Client: I have a 63-residue minibinder against a response regulator receiver domain. How does it sit?

Target: MKVWAATRDSQVIDLLNTAIRMRWPNSGSLIVPDISDQEAPSQIKGCDLAIVDTCLDIVDANEIIHQIRRDSEVPVLALSNSKGDQGVTARALANGADDYIFKPVEIIELIFHIEAVAGIKHSARG

Starting binder: MSRRERELYRKLERILNYAVEEGYIPEEFADLILRYVEKKPSETRFRRAIRMAREMIREAEAQ

Backbone model:
């Protein structure tokens, strides 16, 4: 299980590392791109899942999701703030996210969403 | 919990105990799984946890 995660939230990064290490101790890996570099989607090749934090200040998370959906087959899990951000989750889904999860993220729920979303197949054009 | 949920919970416990004894699942992670299902018991949560535990055992045995 190779996960690509567009986030700068250190608590999310630590949680993802823990979750992936616990669930996939021999095959799991996490890539956290430098999203300020605008070349972040180029690192997604060969990953099983993309996680996109919708709380990014420096880039539009929906643009990242749209680019991933356009340019790759990799499934997308969106991370959103509280339940009060329903407009944000709807917009992420409209741009191509396959599912979403709300912060704060419980580790077992995170693993379940990762497993479910990683099983989805997409065309790179669509 | 319902009778169905109690049956699934016991099944999950047996699978996790086996996996911990064999070293397929770390005890710390087995404890996290049990706390998760106990917090909000449901047939869906138990079945997902059982499926995950079985997958981890199979992955560990394939090495």
């Amino acid at each position: 299980m190779k996960v690509w995660a567009a986030t700068r939230d250190s608590q999310v990064i630590d949680l993802l590392n823990t979750a992936i290490r616990m669930r996939w101790p021999n095959s799991g890996s996490l890539i956290v791109p430098d999203i300020s570099d605008q070349e972040a989607p180029s690192q997604i090749k060969g990953c099983d899942l993309a996680i996109v934090d919708t709380c990014l200040d420096i880039v539009d998370a929906n643009e990242i999701i749209h680019q991933i959906r356009r340019d790759s087959e990799v499934p997308v899990l969106a991370l959103s703030n509280s339940k009060g951000d329903q407009g944000v989750t709807a917009r992420a889904l409209a741009n191509g996210a396959d599912d979403y999860i709300f912060k704060p993220v419980e580790i077992i729920e995170l693993i379940f969403h990762i497993e479910a979303v990683a099983g989805i197949k997409h065309s790179a054009r669509g | 919990m319902s009778r169905r949920e109690r049956e699934l919970y016991r099944k999950l416990e047996r699978i996790l105990n086996y996996a911990v004894e064999e070293g397929y699942i770390p005890e710390e992670f087995a404890d996290l799984i049990l706390r998760y299902v106990e917090k909000k018991p449901s047939e869906t949560r138990f079945r997902r946890a059982i499926r995950m535990a079985r997958e981890m055992i199979r992955e560990a045995e394939a090495q």

Consultant: Its second and third helices lie across two stretches of the target. Binder F29 meets target M22, R23, I108 and I111, while binder Y36 and M52 reach target F112. Around them, binder R45 forms a salt bridge with target E109, and binder E55 and E59 with target R23. All structures here are computed rather than measured, and each outcome comes from comparing the scores of predicted interfaces.

Client: What does the first round, E28L/A49K/M52E, do? E28 touches target M22, A49 grazes target F112, and M52 lies against target R23 and F112.

Consultant: It is predicted to be very damaging, and the binder has no reliable placement. Two new charges beside an aromatic ring may be costly, as they must shed water to fit there.

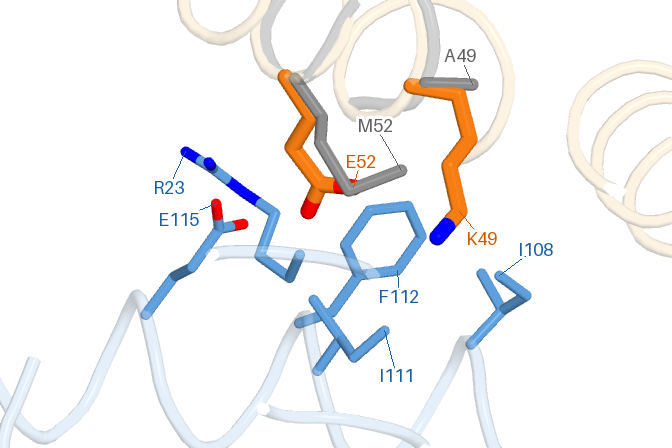
M52E and A49K are overlaid on the earlier pose near target R23 and F112, with old side chains gray, new ones orange and target residues blue. Here and below, any dashes link polar atoms that lie close in one sampled model; some don't hold up in repeat predictions, and the text doesn't count them.

Client: And E28D/F29R/Q63N? E28 and F29 share target M22, F29 also reaches the target isoleucines, and Q63 hydrogen-bonds to target N26.

Consultant: That is far inferior by the score, with no dependable pose. I suspect F29R, which puts a positive charge among hydrophobic side chains and next to target R23.

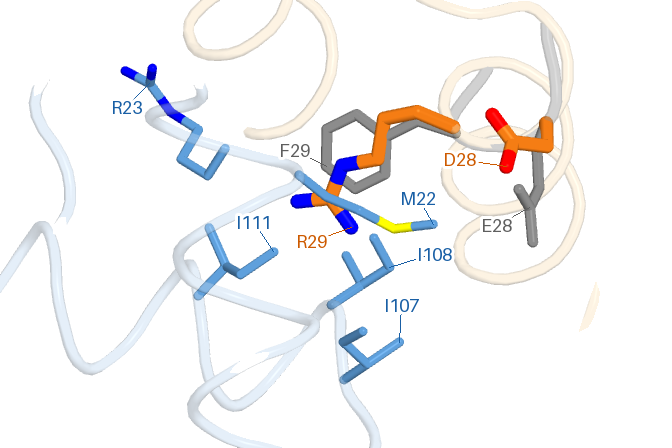
F29R and E28D are overlaid on the earlier pose beside target M22, R23, I108 and I111.

Client: What about E28R/L32A/A49P? E28 and L32 both touch target M22, and A49 is just within reach of target F112.

Consultant: It is predicted to bind worse, and its position is uncertain. Alanine offers less hydrophobic surface, and proline may disrupt helix 3. The starting design remains the baseline.

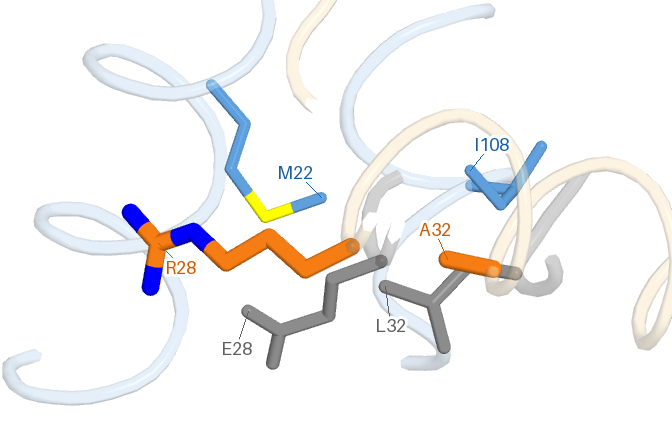
L32A and E28R are shown with target M22 and I108.

Client: Next is R45L/R51Y/E55R. R45 pairs with target E109, R51 has no steady contact, and E55 pairs with target R23 but sits near target E115.

Consultant: This set is predicted to be advantageous and becomes the baseline. L45 rests against target F112, and R55 bridges to target E115, though it is now close to the like charge of target R23. Y51 finds no steady partner, and binder Y36 and Q63 lose their hydrogen bonds. The added hydrophobic contact and new pairing may outweigh those losses, but I cannot separate their contributions.

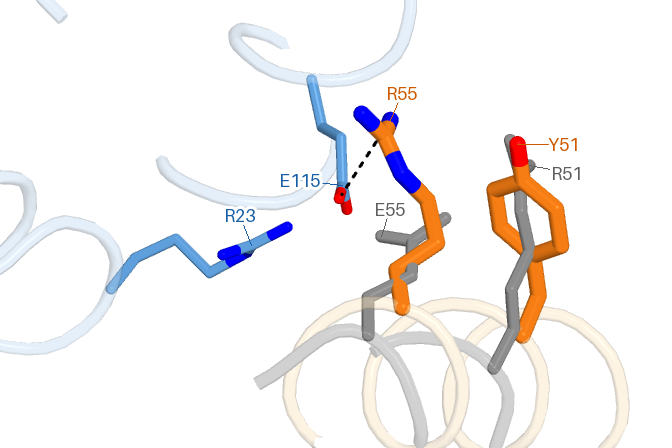
E55R and R51Y are shown with target R23 and E115.

Client: How does E27R/L45R/M52L compare? E27 has no regular target contact, L45 touches target F112, and M52 touches target F112 and R23.

Consultant: It is inferior by the score. R27 stays clear, R45 bridges to target E106, and L52 moves to target I108, I111 and E115. Positions 45, 52 and 36 all leave target F112, which may cost more than the new contacts return, even with binder Y51 now reaching that ring.

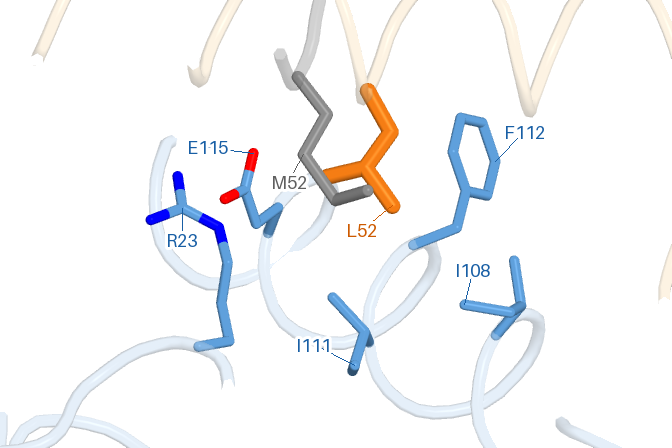
M52L is shown among target R23, I108, I111, F112 and E115.

Client: And A49V/M52K/R55K? A49 and M52 are by target F112, and R55 pairs with target E115.

Consultant: Much worse binding is predicted, without a credible pose. Both charges have now appeared at 52 in poor variants, suggesting that this spot prefers a nonpolar side chain.

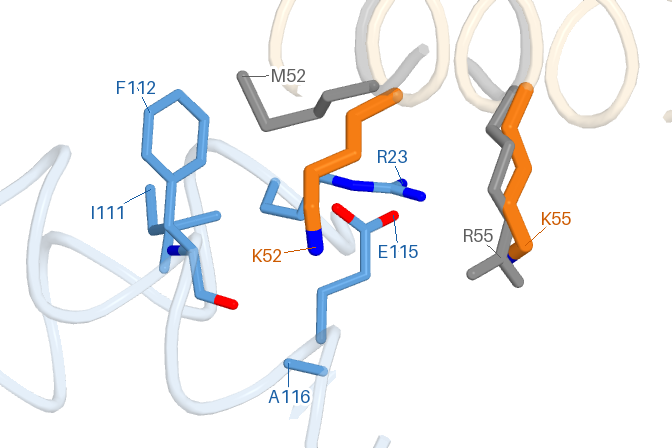
M52K and R55K are overlaid on the earlier pose near target R23, F112 and E115.

Client: What happens with Y36I/R48Y/A49V? Y36 spans target E106, I108, E109 and F112. R48 touches that same F112, as A49 faintly does, hydrogen-bonds to its backbone and bridges to target E115.

Consultant: The combination is predicted to be severely damaging, and no clear binding mode emerges. Isoleucine lacks tyrosine's reach and polar tip, while tyrosine at 48 cannot keep a salt bridge. Either could contribute.

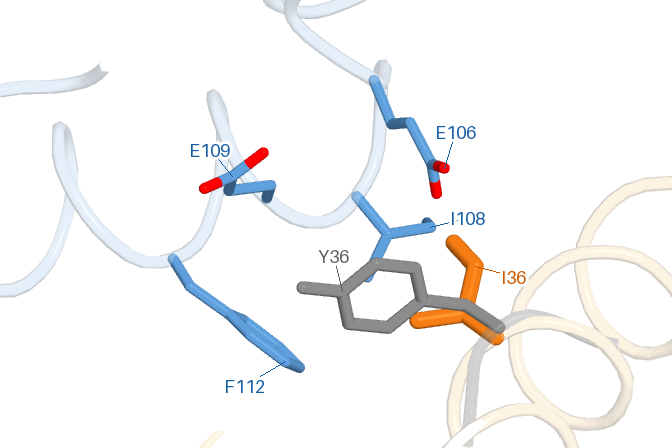
Y36I is overlaid on the earlier pose beside target E106, I108, E109 and F112.

Client: Take L32K/R48Q/R55E. L32 lies against target M22 and I108, R48 meets target F112, and both arginines pair with target E115.

Consultant: This one is predicted to bind worse. K32 keeps leucine's neighbors and Q48 still touches target F112, but E55 only brushes target R23. Both salt bridges to target E115 disappear, a plausible cause alongside the new charge at 32.

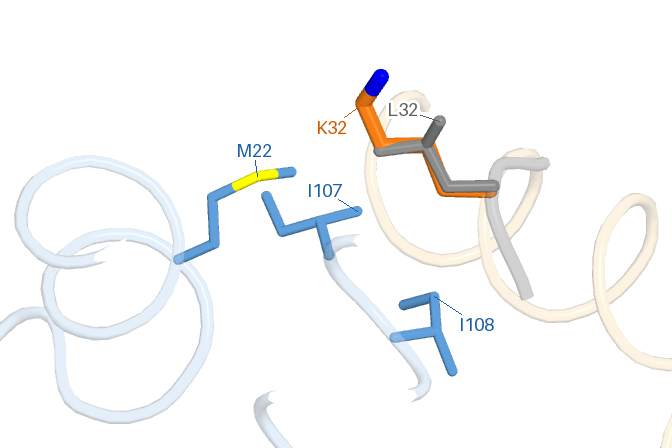
L32K is shown with target M22, I107 and I108.

Client: And L45F/R48N/M56T? L45 and R48 contact target F112, and M56 leans on target R23.

Consultant: By the score it is far inferior, and the placement is unreliable. Asparagine and threonine may be too short to preserve the old contacts, and both suit a helix less well.

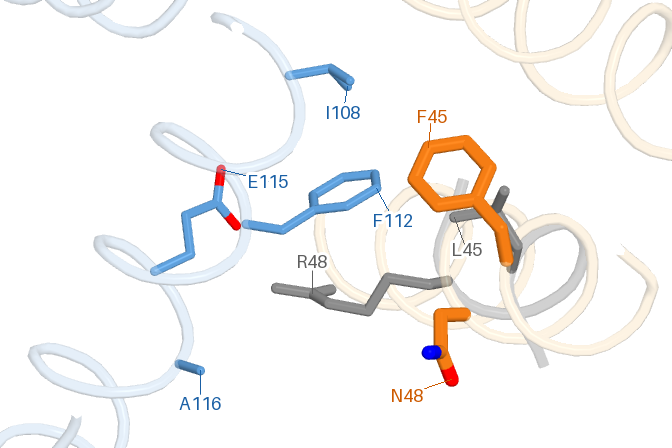
R48N and L45F are shown near target I108, F112 and E115.

Client: What of R48A/A49L/E59L? R48 holds target F112 and E115, A49 skims that F112, and E59 pairs with target R23.

Consultant: It is predicted to be damaging. The binder adopts a different pose, with L49 against target I108, A48 hardly reaching target E109, and L59 out of steady contact. One hydrophobic contact probably cannot replace two salt bridges.

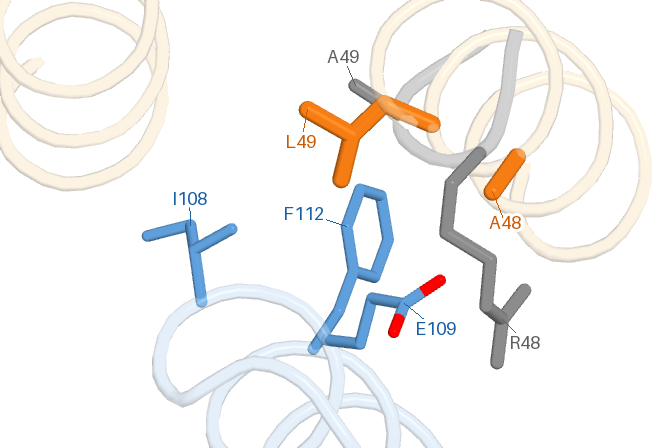
R48A and A49L are shown near target I108, E109 and F112, with the old binder overlaid on the new pose.

Client: Then comes D31N/L32M/Y36Q. D31 has no steady partner, L32 touches target M22 and I108, and Y36 covers target E106, I108, E109 and F112.

Consultant: It is superior by the score, so it becomes the baseline. The pose shifts, and Q36 hydrogen-bonds to target E109 and the backbone of target I107 and I108. M32 reaches target T18 and I107, while N31 stays clear. Binder P26 gains target M22 and binder I33 gains target I108. Binder F29 trades target I108 and I111 for I107, and binder L45 leaves target F112. Glutamine's amide plausibly anchors the new position by satisfying exposed backbone groups, though it is not tested alone.

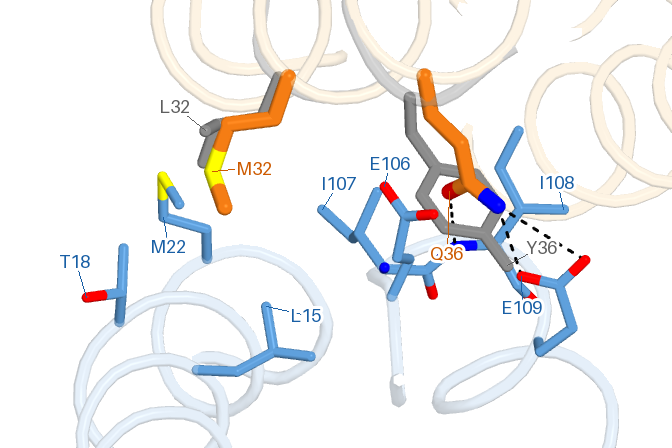
Y36Q and L32M are shown near target T18, I107, I108 and E109, with the old binder overlaid on the new pose.

Client: How does E28T/F29L/L45I fare? E28 touches target M22, F29 meets target M22, R23 and I107, and L45 now rests on target I108.

Consultant: It is predicted to bind far worse, with no trustworthy pose. Leucine may underfill the ring's space, and threonine and isoleucine both branch close to the backbone, which can hinder helical packing.

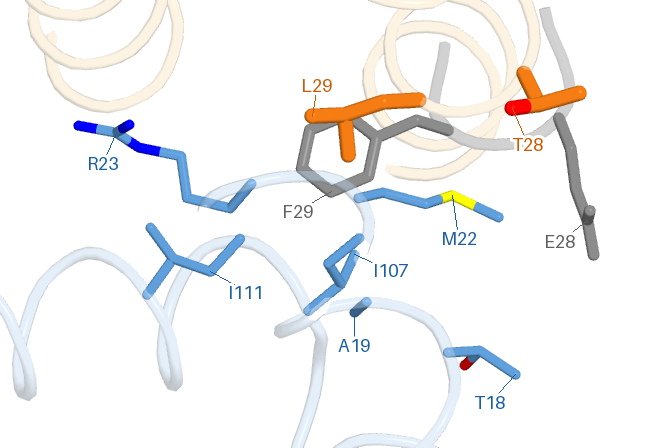
F29L and E28T are shown with target M22, R23 and I107.

Client: And P26M/E27R/I33V? P26, in a loop, touches target M22, E27 has no lasting contact, and I33 touches target I108.

Consultant: Better binding is predicted, and all three carry forward into the baseline. M26 and V33 keep the same partners, and R27 still has none. Binder F29 regains target I111, M32 gains target A19 and Q36 gains target I107, while M52 loses target I108. Helix 2 may be settling more snugly, but the mutated residues' own contacts do not explain the gain.

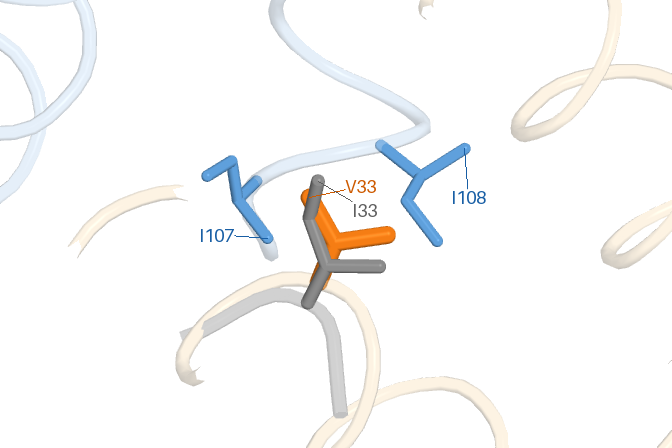
I33V is shown beside target I107 and I108.

Client: What about R48G/R55Y/E59L? R48 now bridges to target E109 and touches target F112, R55 lies against target E115, and E59 pairs with target R23.

Consultant: The predicted damage is large, and the model cannot place the binder with confidence. The residues behind two salt bridges are gone, and glycine probably loosens helix 3.

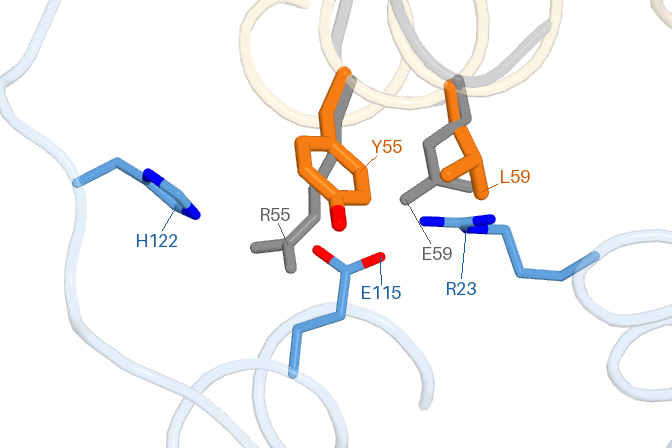
R55Y and E59L are overlaid on the earlier pose near target R23 and E115.

Client: Consider M26P/F29L/R48M. M26 touches target M22, F29 meets target M22, R23, I107 and I111, and R48 engages target E109 and F112.

Consultant: That is far inferior by the score. P26 keeps its contact, and binder Y51 gains target F112, but L29 no longer reaches target I111. M48 keeps both neighbors without the salt bridge. Ring size and charge may therefore matter even when most contacts survive.

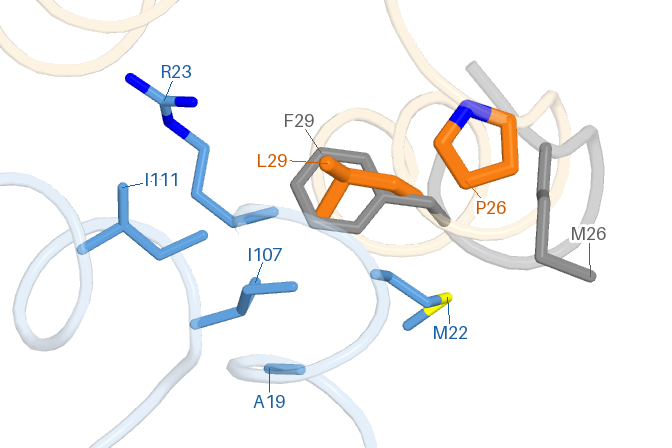
F29L and M26P are shown with target M22, R23, I107 and I111.

Client: And F29L/L45R/R48M? F29 and R48 start from those same contacts, and L45 is against target I108.

Consultant: Predicted binding is much worse, with no settled pose. F29L/R48M recurs, strengthening the suspicion against that pair without telling the two apart. Arginine may also fit poorly against target I108.

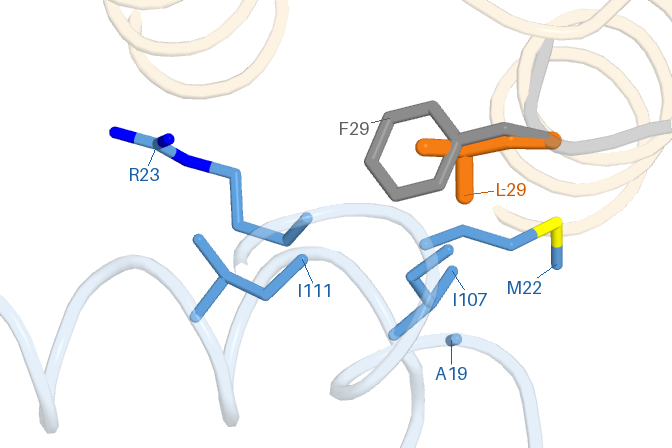
F29L is overlaid on the earlier pose among target M22, R23, I107 and I111.

Client: What does M32L/R48P/E59M do? M32 touches target A19 and I107, while R48 and E59 pair with target E109 and R23, respectively.

Consultant: It is predicted to be highly damaging, leaving the pose in doubt. Neither salt bridge can form, and proline likely distorts helix 3, so this says little about M32L itself.

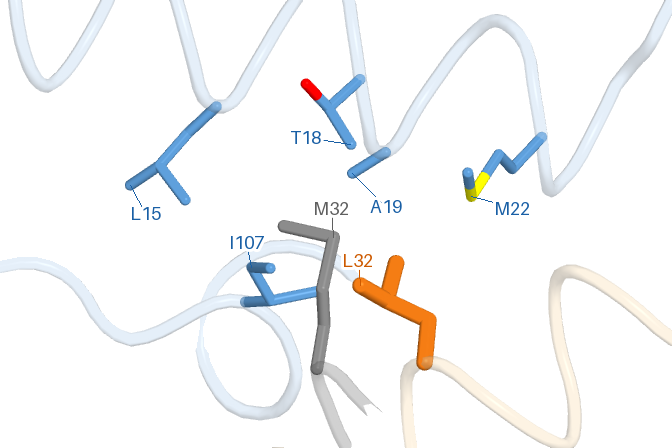
M32L is shown near target T18, A19 and I107.

Client: And M32L/Q36Y/Y51R? M32 meets target A19 and I107, Q36 hydrogen-bonds to target E109 and the nearby backbone, and Y51 grazes target E115.

Consultant: This is predicted to bind worse. The pose shifts, L32 returns to target M22 and I108, and R51 has no steady partner. Y36 regains target F112 but makes none of glutamine's hydrogen bonds. Binder M26 loses target M22, and F29 swaps target R23 and I107 for I108. Reverting 32 and 36 together supports the value of M32 and Q36 as a pair, although Y51R could contribute.

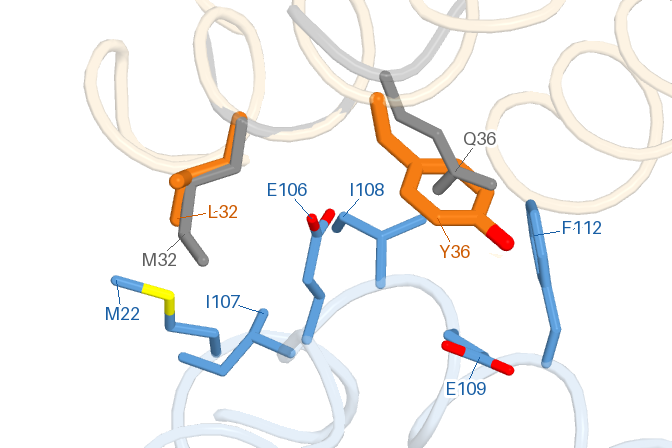
Q36Y and M32L are shown near target M22, I107, I108 and F112, with the old binder overlaid on the new pose.

Client: Which design is best overall?

Consultant: The one carrying P26M/E27R/D31N/L32M/I33V/Y36Q/R45L/R51Y/E55R. It is far superior to the start by the score, and its predicted interface is confident.

Final binder: MSRRERELYRKLERILNYAVEEGYIMREFANMVLRQVEKKPSETLFRRAIYMARRMIREAEAQ

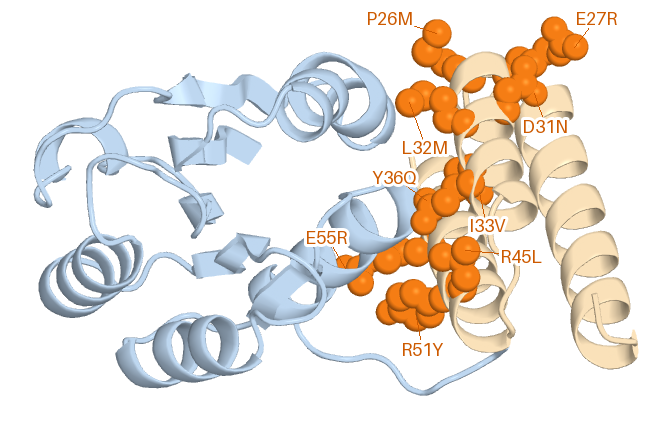
The whole final complex shows the target in pale blue, the binder in pale orange and side chains that differ from the start as orange spheres.

Client: So what does this target want from a binder?

Consultant: The predictions favor a hydrophobic center with polar anchors around it. In the center, they favor an aromatic F29 against target M22, R23, I107 and I111, a flexible M32 at target A19 and I107, and a nonpolar M52 at target I111. Binder V33, L45 and the small A49 surround target I108.

At the edge, they favor an amide at 36 for the backbone of target I107 and I108, arginine at 48 for target E109 and F112, and an acid at 59 for target R23. Binder K39 adds a salt bridge to target E106.

Since mutations always come in groups, these preferences are inferences. Still, every variant that replaces F29, R48, A49, M52 or E59 is predicted to bind worse than its baseline. The predictions argue against charges at 29 or 52, a smaller side chain at 29, proline or glycine within helix 3, and giving up the salt bridges at 48 and 59.